# A minibinder for the Nakamurella DUF1795 domain-containing protein

Target sequence: MPVPVSIDVPMGSMARLDLGISLLVPLGWNIDGDENRIRLYGPEANGRRPSFTLLQGEPESDGEEWFTVFREQAVHRIALTAPGYEQLSVDRFVLSSFVDVTVLHYRRDEGEPVSQLQAYLWASSTRMLVADAATARALENRDLPVFDAILRSLRLLPV

Starting binder sequence: ELLKFRKNTTREKLDEFADFMFETIKKRNKENGSKKKRIDAEDLEYVLKEFQERFKDKNLKEKFKELIEIFRDIIKDDDGSISPMLLLLMFL

Predicted structure:
């Protein structure tokens, strides 16, 4: 008898041709946003929904050097401005055509403890994304793997 | 300063401010054709004026004005200009 696979959150594909990206979205999550961003909201618990927001960045120069400075500044400034800030990790990797992905995991306390992920994804001087995801600290074991799955599903669509 | 502002502002209001900032920055960048990539004190005045024209609630406008003044101080410490995305990320 095969070992039962834990029920992963079922996910469906979504493409935003206007943004040139595709990703997986957990089934049953609310999809929102506008012409410049995608917002995903999960099931409410104790008055809070897990959220995943994808923003299109606008690089200020052509070089990857700009992205390095931007990323370091973002991590530094968030640490100074997030109430109750606790950095958990900063991870870097390559994801498909995103040649430099940095993921900041941290906690903050704004009325309640929150677990948060921010990712900075660089593909080129014209293709940069920022992801921001948050959930209640009490739900992080349920929701952080889902955020990671969404993040790692991101693809730039062919030109 | 920004930390204190975040502690004294509801998440709902912070989200409204972030949404407005993001929308206004994207609109400005599109209209400018990427000539100006950073925001300075004059840009902050533009953003504040746009907010005040769009929203009529006195308390909301005063709260946003407080945020703009905080950003003005940050920009002053940061050689007079800053990435608009960095401003947004500091309170998301």
């Amino acid at each position: 008898m095969p070992v039962p696979v834990s029920i992963d959150v079922p996910m469906g594909s979504m493409a935003r041709l206007d943004l040139g990206i595709s990703l997986l979205v957990p089934l049953g999550w609310n999809i929102d946003g506008d012409e410049n961003r995608i917002r995903l909201y999960g099931p409410e618990a104790n008055g809070r929904r897990p959220s995943f927001t994808l923003l299109q960045g606008e690089p200020e120069s052509d070089g990857e050097e700009w992205f390095t400075v931007f990323r370091e500044q973002a991590v530094h400034r968030i640490a100074l401005t997030a109430p109750g800030y606790e950095q958990l990790s900063v991870d870097r990797f390559v994801l498909s055509s995103f040649v430099d992905v940095t993921v900041l995991h941290y906690r903050r306390d704004e009325g309640e403890p929150v677990s948060q992920l921010q990712a900075y994804l660089w593909a080129s001087s014209t293709r940069m994304l920022v992801a921001d995801a948050a959930t209640a600290r009490a739900l992080e074991n349920r929701d952080l793997p889902v955020f990671d799955a969404i993040l790692r599903s991101l693809r730039l669509l062919p030109v | 300063e920004l930390l204190k502002f975040r502690k004294n502002t509801t998440r709902e209001k912070l989200d409204e401010f972030a949404d407005f900032m993001f929308e206004t920055i994207k609109k400005r960048n599109k209209e400018n054709g990427s000539k100006k990539k950073r925001i300075d004190a004059e840009d902050l005045e533009y953003v504040l004026k746009e907010f005040q024209e769009r929203f009529k609630d006195k308390n909301l406008k005063e709260k946003f004005k407080e945020l703009i003044e905080i950003f003005r101080d940050i920009i002053k410490d940061d050689d007079g200009s800053i990435s608009p995305m960095l401003l947004l990320l500091m309170f998301l």

All structures and outcomes here were predicted, and none was measured.

## The C-terminal segment and helix 2

Round 1 made L3E+N29D+L89F in the starting binder. Leu3 had rested on target Thr81 and Pro83, Leu89 on target Phe70 and Tyr120, and Asn29 had no lasting contact. The result was a large predicted loss. Phe89 met target Ile78, Gln118 and Tyr120, Glu3 lay near the target's like-charged Glu110, and the binder shifted, losing helix 1 contacts. Either bulk or repulsion could have displaced it.

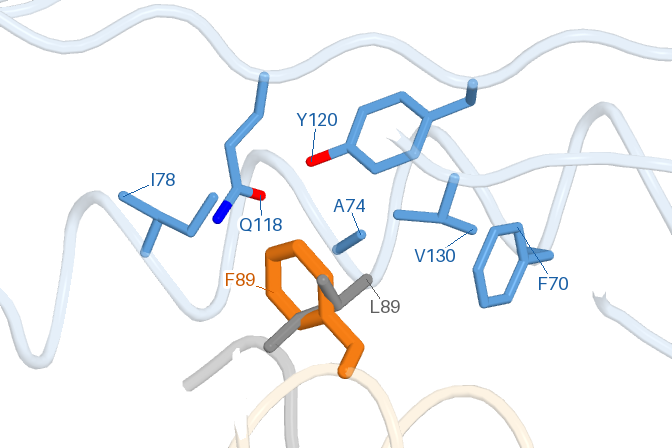
L89F, with the old side chain gray, the new one orange and target residues, including Phe70, Ile78 and Tyr120, blue. Dashes in these pictures mark polar contacts in a single prediction; the text counts only contacts that most of the models share.

Round 2 tried D19E+N29L+L92Y. Binder Asp19 had formed salt bridges with target Arg37 and Arg39, and Leu92 had leaned on target Asp132. Predicted affinity was essentially unchanged, so the start remained the current lead. Glu19 kept both bridges, suggesting that either acid could serve. Tyr92 gained backbone hydrogen bonds to target Arg108 and Gln116, perhaps offset by binder Met90 leaving target Thr81.

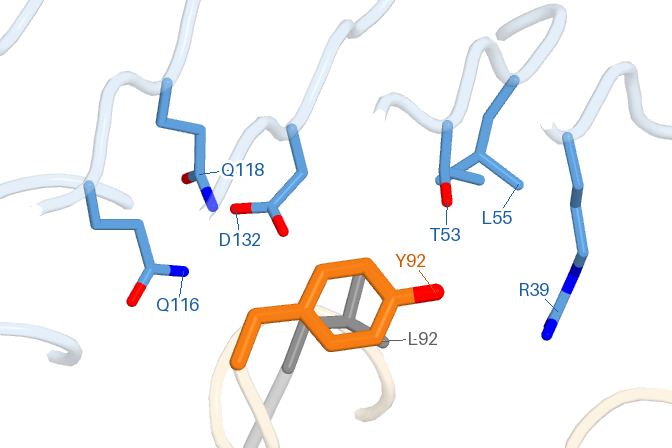
L92Y beside target Gln116, Gln118 and Asp132.

Round 3 combined F22L+E23Q+D78S+L86A. Binder Phe22 had covered target Arg37 and Leu55, Glu23 and Asp78 had paired with target Arg37 and Arg77 respectively, and Leu86 had lain against target Phe70, Gln73 and Ala74. The variant ranked lower. Of the new residues, only Gln23 even grazed the target. Losing salt bridges and hydrophobic contact together probably explained the drop.

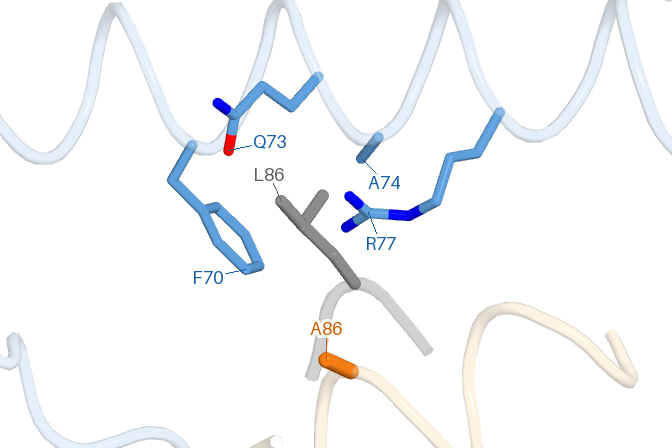
L86A facing target Phe70, Gln73, Ala74 and Arg77.

Round 4 introduced F22Q+F91L, replacing the ring on target Arg37 and Leu55 and another with no regular target partner. Predicted affinity was higher, and this became the current lead. Gln22 hydrogen-bonded to target Arg37, binder Lys26 traded its bridge to target Glu58 for a hydrogen bond to Asn36, and the binder's Leu92 backbone bonded to target Gln116. An amide may suit the arginine better than a ring, though F91L could have helped indirectly.

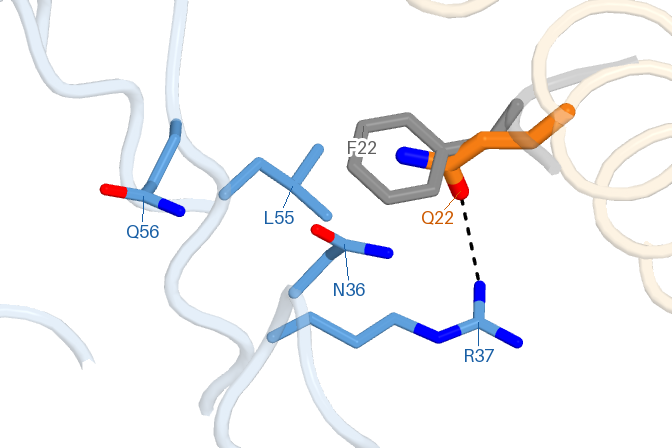
F22Q near target Asn36, Arg37 and Leu55.

## Helix 1 and the target's Thr81–Pro83 patch

Round 5 tested R6K+K26Y+D78H+M90L. Binder Arg6 had touched target Pro83 and bridged to Glu110, close to the like-charged Arg108. Lys26 had bonded to target Asn36, Asp78 had paired with target Arg77, and Met90 had spanned target Arg77 and Thr81. A predicted loss followed. Lys6 kept the Glu110 bridge, but Tyr26 lacked the hydrogen bond, His78 replaced a salt bridge with a hydrogen bond, and Leu90 exchanged target Thr81 for Ile78. With binder Asp77 now bridging to target Arg77, the contacts offered no clear cause.

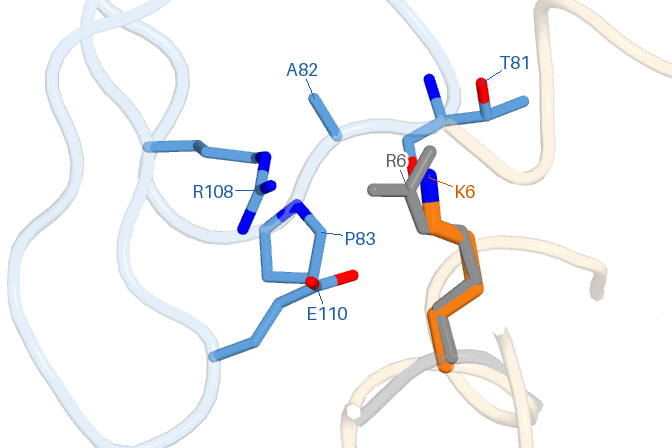
R6K with target Thr81, Pro83, Arg108 and Glu110.

Round 6 applied L3K+R6L+E23D. Binder Leu3 had sat on target Thr81 and Pro83, Arg6 near target Arg108 and Glu110, and Glu23 had no steady partner in this lead. The design ranked higher and was carried forward. Lys3 and Leu6 both lay on Thr81 and Pro83, while Asp23 bridged to target Arg37 and hydrogen-bonded to Asn36, despite the nearby Asp34. Leucine plausibly covered the patch without repelling Arg108, but its share could not be separated from the others.

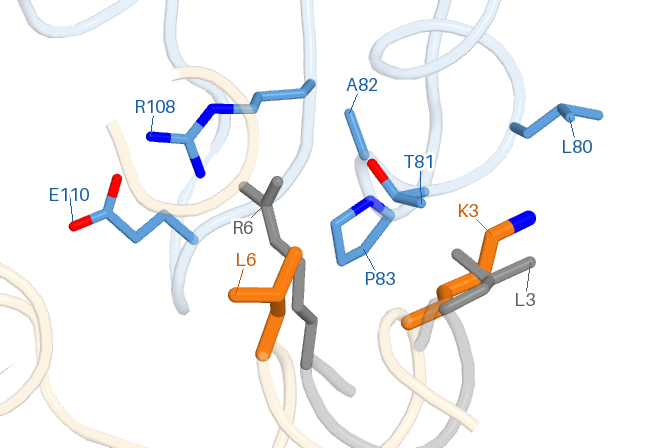
R6L+L3K around target Thr81, Pro83, Arg108 and Glu110.

## Helix 5 and the loop before it

Round 7 brought L2Y+R11I+L86F+L89M. Binder Leu2 had touched target Thr81, and Arg11 had bridged to target Glu110. Leu86 had covered target Phe70, Gln73 and Ala74, while Leu89 had touched Ala74 and bonded through its backbone to target Gln118. Predicted affinity was much lower. Phe86 extended to target Arg77, and Met89 met target Phe70, Tyr120 and Val130. The binder moved, the Glu110 bridge disappeared and helix 1 came off Thr81, suggesting that new contacts on helix 5 could not repay those lost elsewhere.

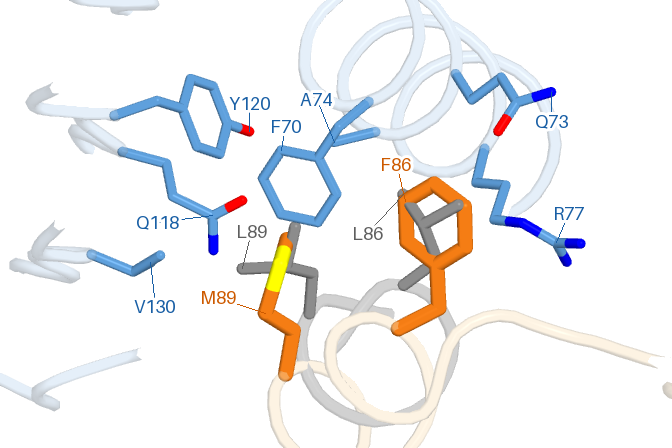
L89M+L86F against target Phe70, Ala74, Tyr120 and Val130.

Round 8 made S83D+L86F+L89H+L92F. Binder Ser83 had brushed target Glu60 and Phe70, Leu86 and Leu89 had faced the target helix around Ala74, and Leu92 had rested on target Asp132. The variant ranked far lower. It could not be placed reliably, leaving no contacts to interpret. A polar histidine on hydrophobic surface and an acid near Glu60 were both possible liabilities.

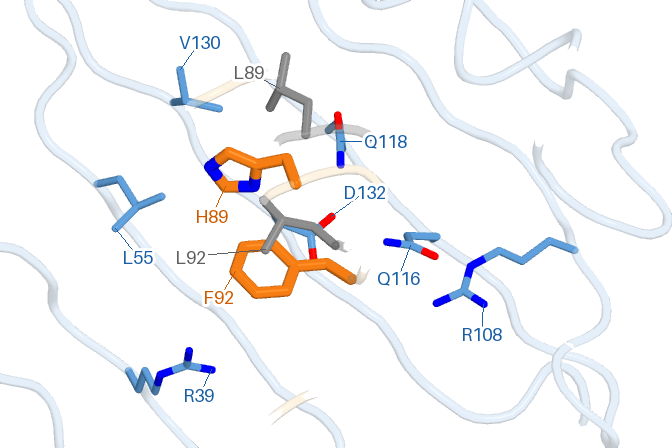
L89H+L92F with target Leu55, Gln118, Val130 and Asp132.

Round 9 tried D15H+M21I+K58E+S83N. Of these binder positions, only Ser83 had reached the target, lightly, at Glu60 and Phe70. The mutations gave a predicted gain and entered the current lead. Asn83 hydrogen-bonded to target Glu60 and the target's Glu58 backbone, His15 lay against target Arg39, and binder Arg11 added bonds to target Gln116 and Asp132. The longer amide probably reached partners that serine could not, though the other mutations may also have contributed.

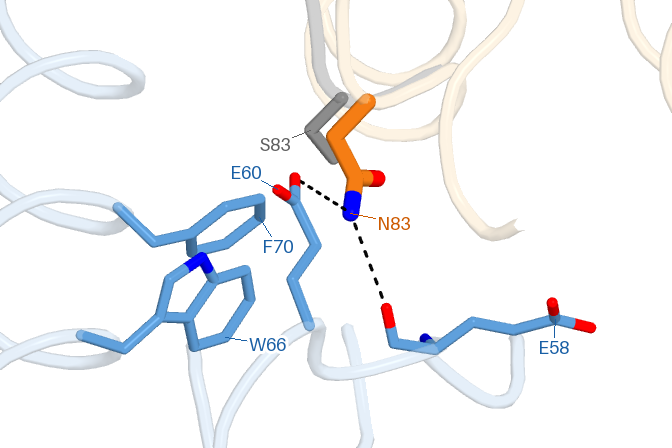
S83N beside target Glu58, Glu60, Trp66 and Phe70.

## The charged rim and the hydrophobic centre

Round 10 combined R11Q+K26L+D40T+M90T. Binder Arg11 had bridged to target Glu110 and Asp132, close to Arg48 and Arg108. Lys26 had paired with target Glu58, Met90 had touched target Arg77 and Thr81, and Asp40 had no stable partner. The ranking held about level, and the lead was kept. Gln11 hydrogen-bonded to target Arg48 and Arg108, so relief from repulsion may have balanced the lost salt bridges. Leu26 still touched target Asn36, and Thr90 target Arg77.

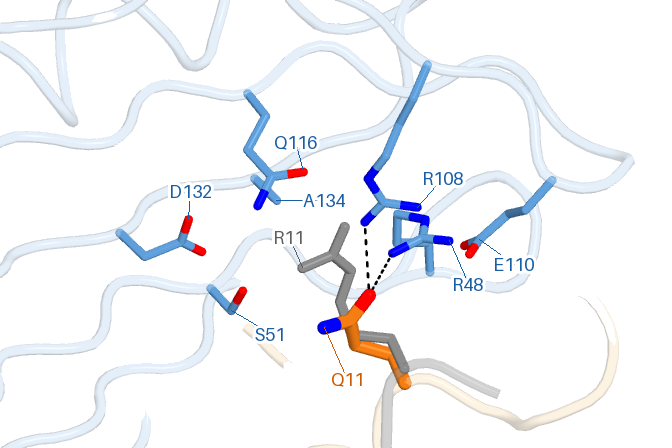
R11Q among target Arg48, Arg108, Glu110 and Asp132.

Round 11 paired R38E+L89F. Binder Arg38 had bridged to target Glu60, and Leu89 had nestled against target Ala74 and Ile78. The predicted loss was large. Glu38 now faced a like charge, while Phe89 spread over target Phe70, Ala74, Tyr120 and Val130, and binder Leu6 lost target Thr81. As in round 1, Phe89 coincided with lost helix 1 contact, hinting at excess bulk, but repulsion was again an alternative explanation.

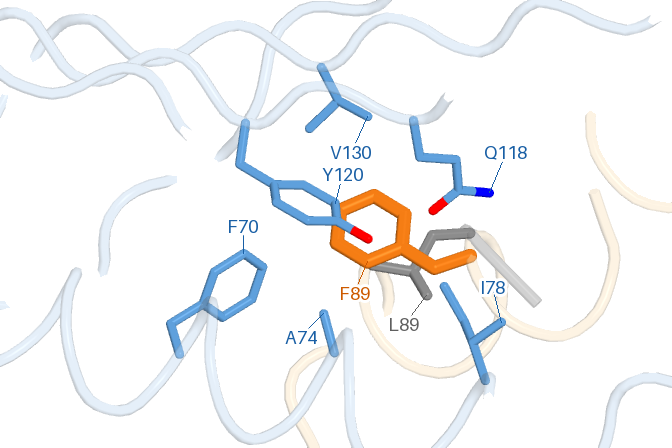
L89F against target Phe70, Ala74, Tyr120 and Val130.

Round 12 tested R11D+D23P+K37R+L92I. Binder Arg11 had paired with target Glu110 and Asp132, and Asp23 with target Asn36 and Arg37. Binder Lys37 had touched target Glu60, and Leu92 target Asp132. Predicted affinity was lower. Asp11 and Pro23 both lost hold of the target, and proline may also have distorted helix 2. These costs apparently outweighed a bridge from the new arginine to target Glu58 and a backbone bond from Ile92 to target Gln116.

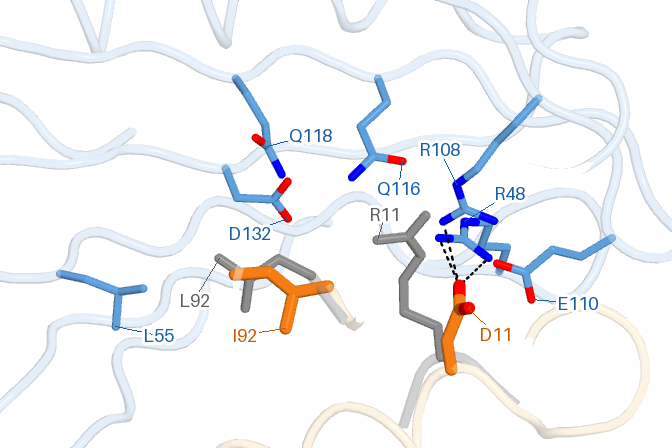
R11D+L92I near target Arg108, Glu110, Gln116 and Asp132.

Round 13 introduced L2E+D19N+R38H+L92H. Binder Leu2 and Leu92 had rested on target Thr81 and Asp132 respectively, while Asp19 had bridged to target Arg37 and Arg39, and Arg38 to target Glu60. This design ranked far below the lead. No dependable binding arrangement emerged. Removing charges from separate salt-bridge sites while making both ends more polar may have cost too much at once.

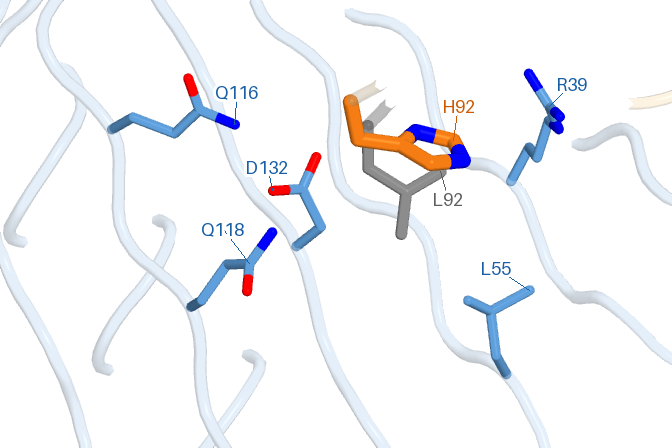
L92H with target Arg39, Leu55 and Asp132.

Round 14 applied L2G+R38I+I82V+L92V. Binder Leu2 had contacted target Thr81, Arg38 target Glu60 and Leu92 target Asp132, while Ile82 had skimmed target Arg77. The outcome was a predicted loss. Gly2 hardly reached Thr81, Val82 lost contact, and Ile38 touched Glu60 without a salt bridge. Val92 stayed on Asp132. Several small costs probably added up.

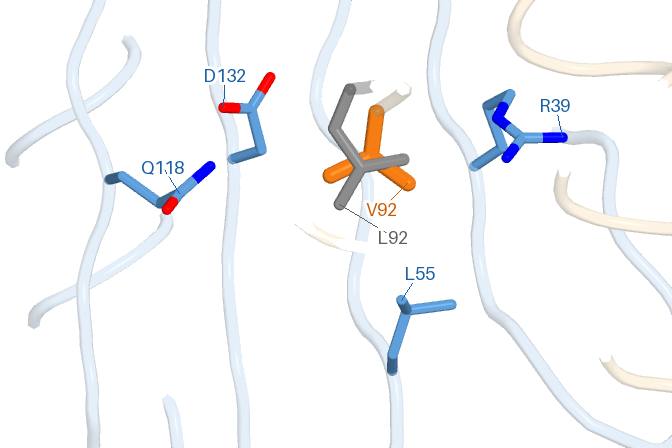
L92V beside target Leu55, Gln118 and Asp132.

Round 15 made R11Q+H15N+Q22H+L89Y. Binder Arg11 had bridged to target Glu110 and Asp132, His15 had touched target Arg39, Gln22 had bonded to target Arg37, and Leu89 had lain on target Ala74 and Ile78. Predicted affinity was far lower. Gln11 bonded to target Arg108, His22 kept the Arg37 bond, Asn15 left Arg39, and Tyr89 additionally pressed on target Gln118 and Tyr120. Since R11Q had been tolerated in round 10, the bulky tyrosine was the likelier cause, possibly alongside H15N.

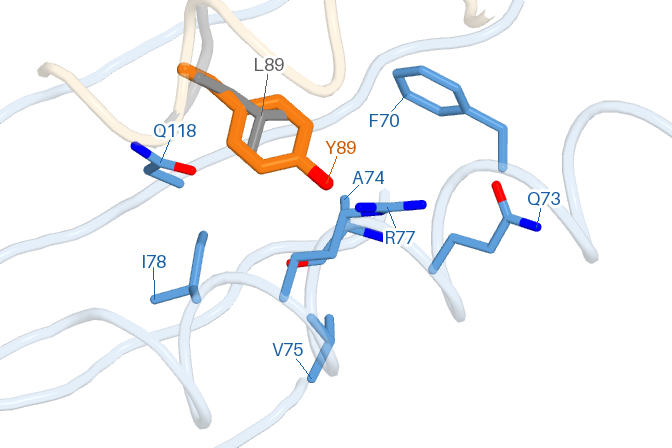
L89Y among target Phe70, Ala74, Ile78 and Gln118.

Round 16 tried R11E+D19S+K37E+I82Q. Binder Arg11 had paired with target Glu110 and Asp132, and Asp19 with target Arg37 and Arg39. Lys37 had lain on target Glu60, and Ile82 just within reach of target Arg77. A large predicted loss resulted. The binder's placement was uncertain, but in the lead's arrangement both new glutamates would have faced acids, and Ser19 could not have kept the salt bridges.

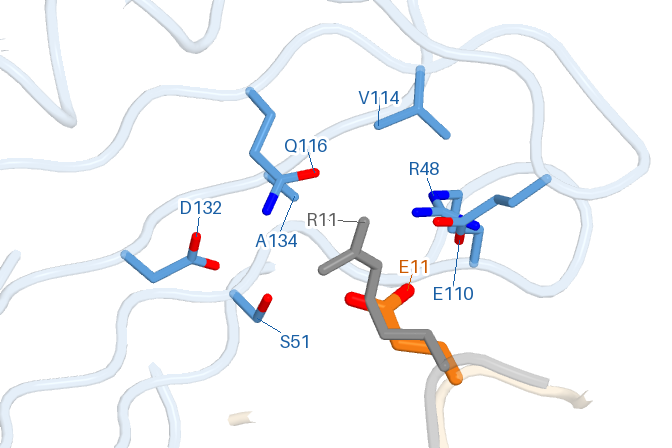
R11E, laid onto the earlier design's pose, near target Arg48, Glu110 and Asp132.

Round 17 combined D19E+K37E+M85F. Binder Asp19 had bridged to target Arg37 and Arg39, Lys37 had touched target Glu60, and Met85 had sat among target Leu55, Phe70 and Val130. The variant ranked lower. Glu19 kept its bridges but neared target Asp34, and Glu37 faced the like-charged Glu60. Phe85 left Leu55 and Val130 for target Gln56, Gly57 and Glu58, while binder Leu89 slid off target Ala74 and Ile78. Repulsion, rearranged packing or both could have been responsible.

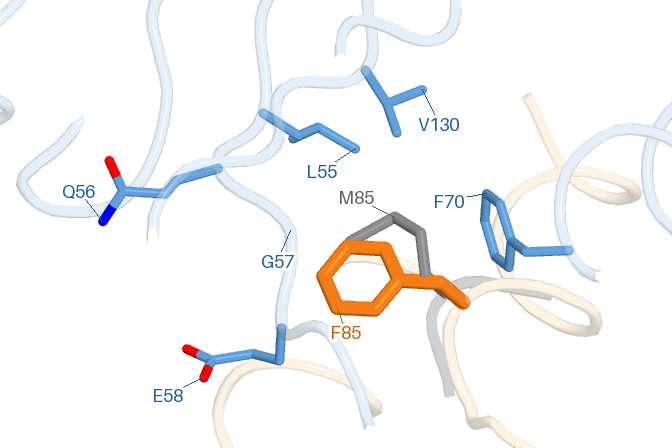
M85F with target Leu55, Gly57, Phe70 and Val130.

## The whole interface

The best design came from round 9 and ranked far higher than the start, with a confidently predicted interface. It carried F22Q+F91L, L3K+R6L+E23D and D15H+M21I+K58E+S83N.

Final binder sequence: ELKKFLKNTTREKLHEFADFIQDTIKKRNKENGSKKKRIDAEDLEYVLKEFQERFKDENLKEKFKELIEIFRDIIKDDDGSINPMLLLLMLL

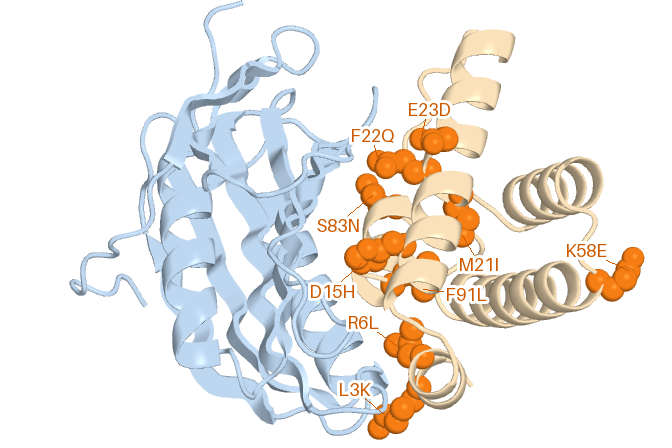
The final complex, with the target pale blue, the binder pale orange and side chains that differ from the start as orange spheres.

No mutation was tested alone, so preferences at single positions remained inferences. At the centre, the predictions favored medium-sized hydrophobic side chains: binder Met85, Leu86 and Leu89 over target Leu55, Phe70, Ala74, Ile78 and Val130. Every variant replacing Leu89 ranked far lower, even when the new residue touched more of the target. On helix 1, they favored Leu2, Lys3 and Leu6 covering the target's Thr81–Pro83 patch. At the C-terminus, leucine or tyrosine was tolerated against target Asp132.

Around the rim, the predictions favored acids at binder positions 19 and 23 for the target's Arg37 and Arg39 patch, supported by His15 and Gln22. Binder Lys37, Arg38 and Asn83 suited the acidic target loop around Glu60, and arginine, or possibly glutamine, suited the mixed charges facing position 11. The changes to avoid, by these predictions, were aromatic rings at binder positions 85, 86 and 89, acids at 11, 37 and 38, loss of the charge at 19, and cutting back Leu2 or Leu86.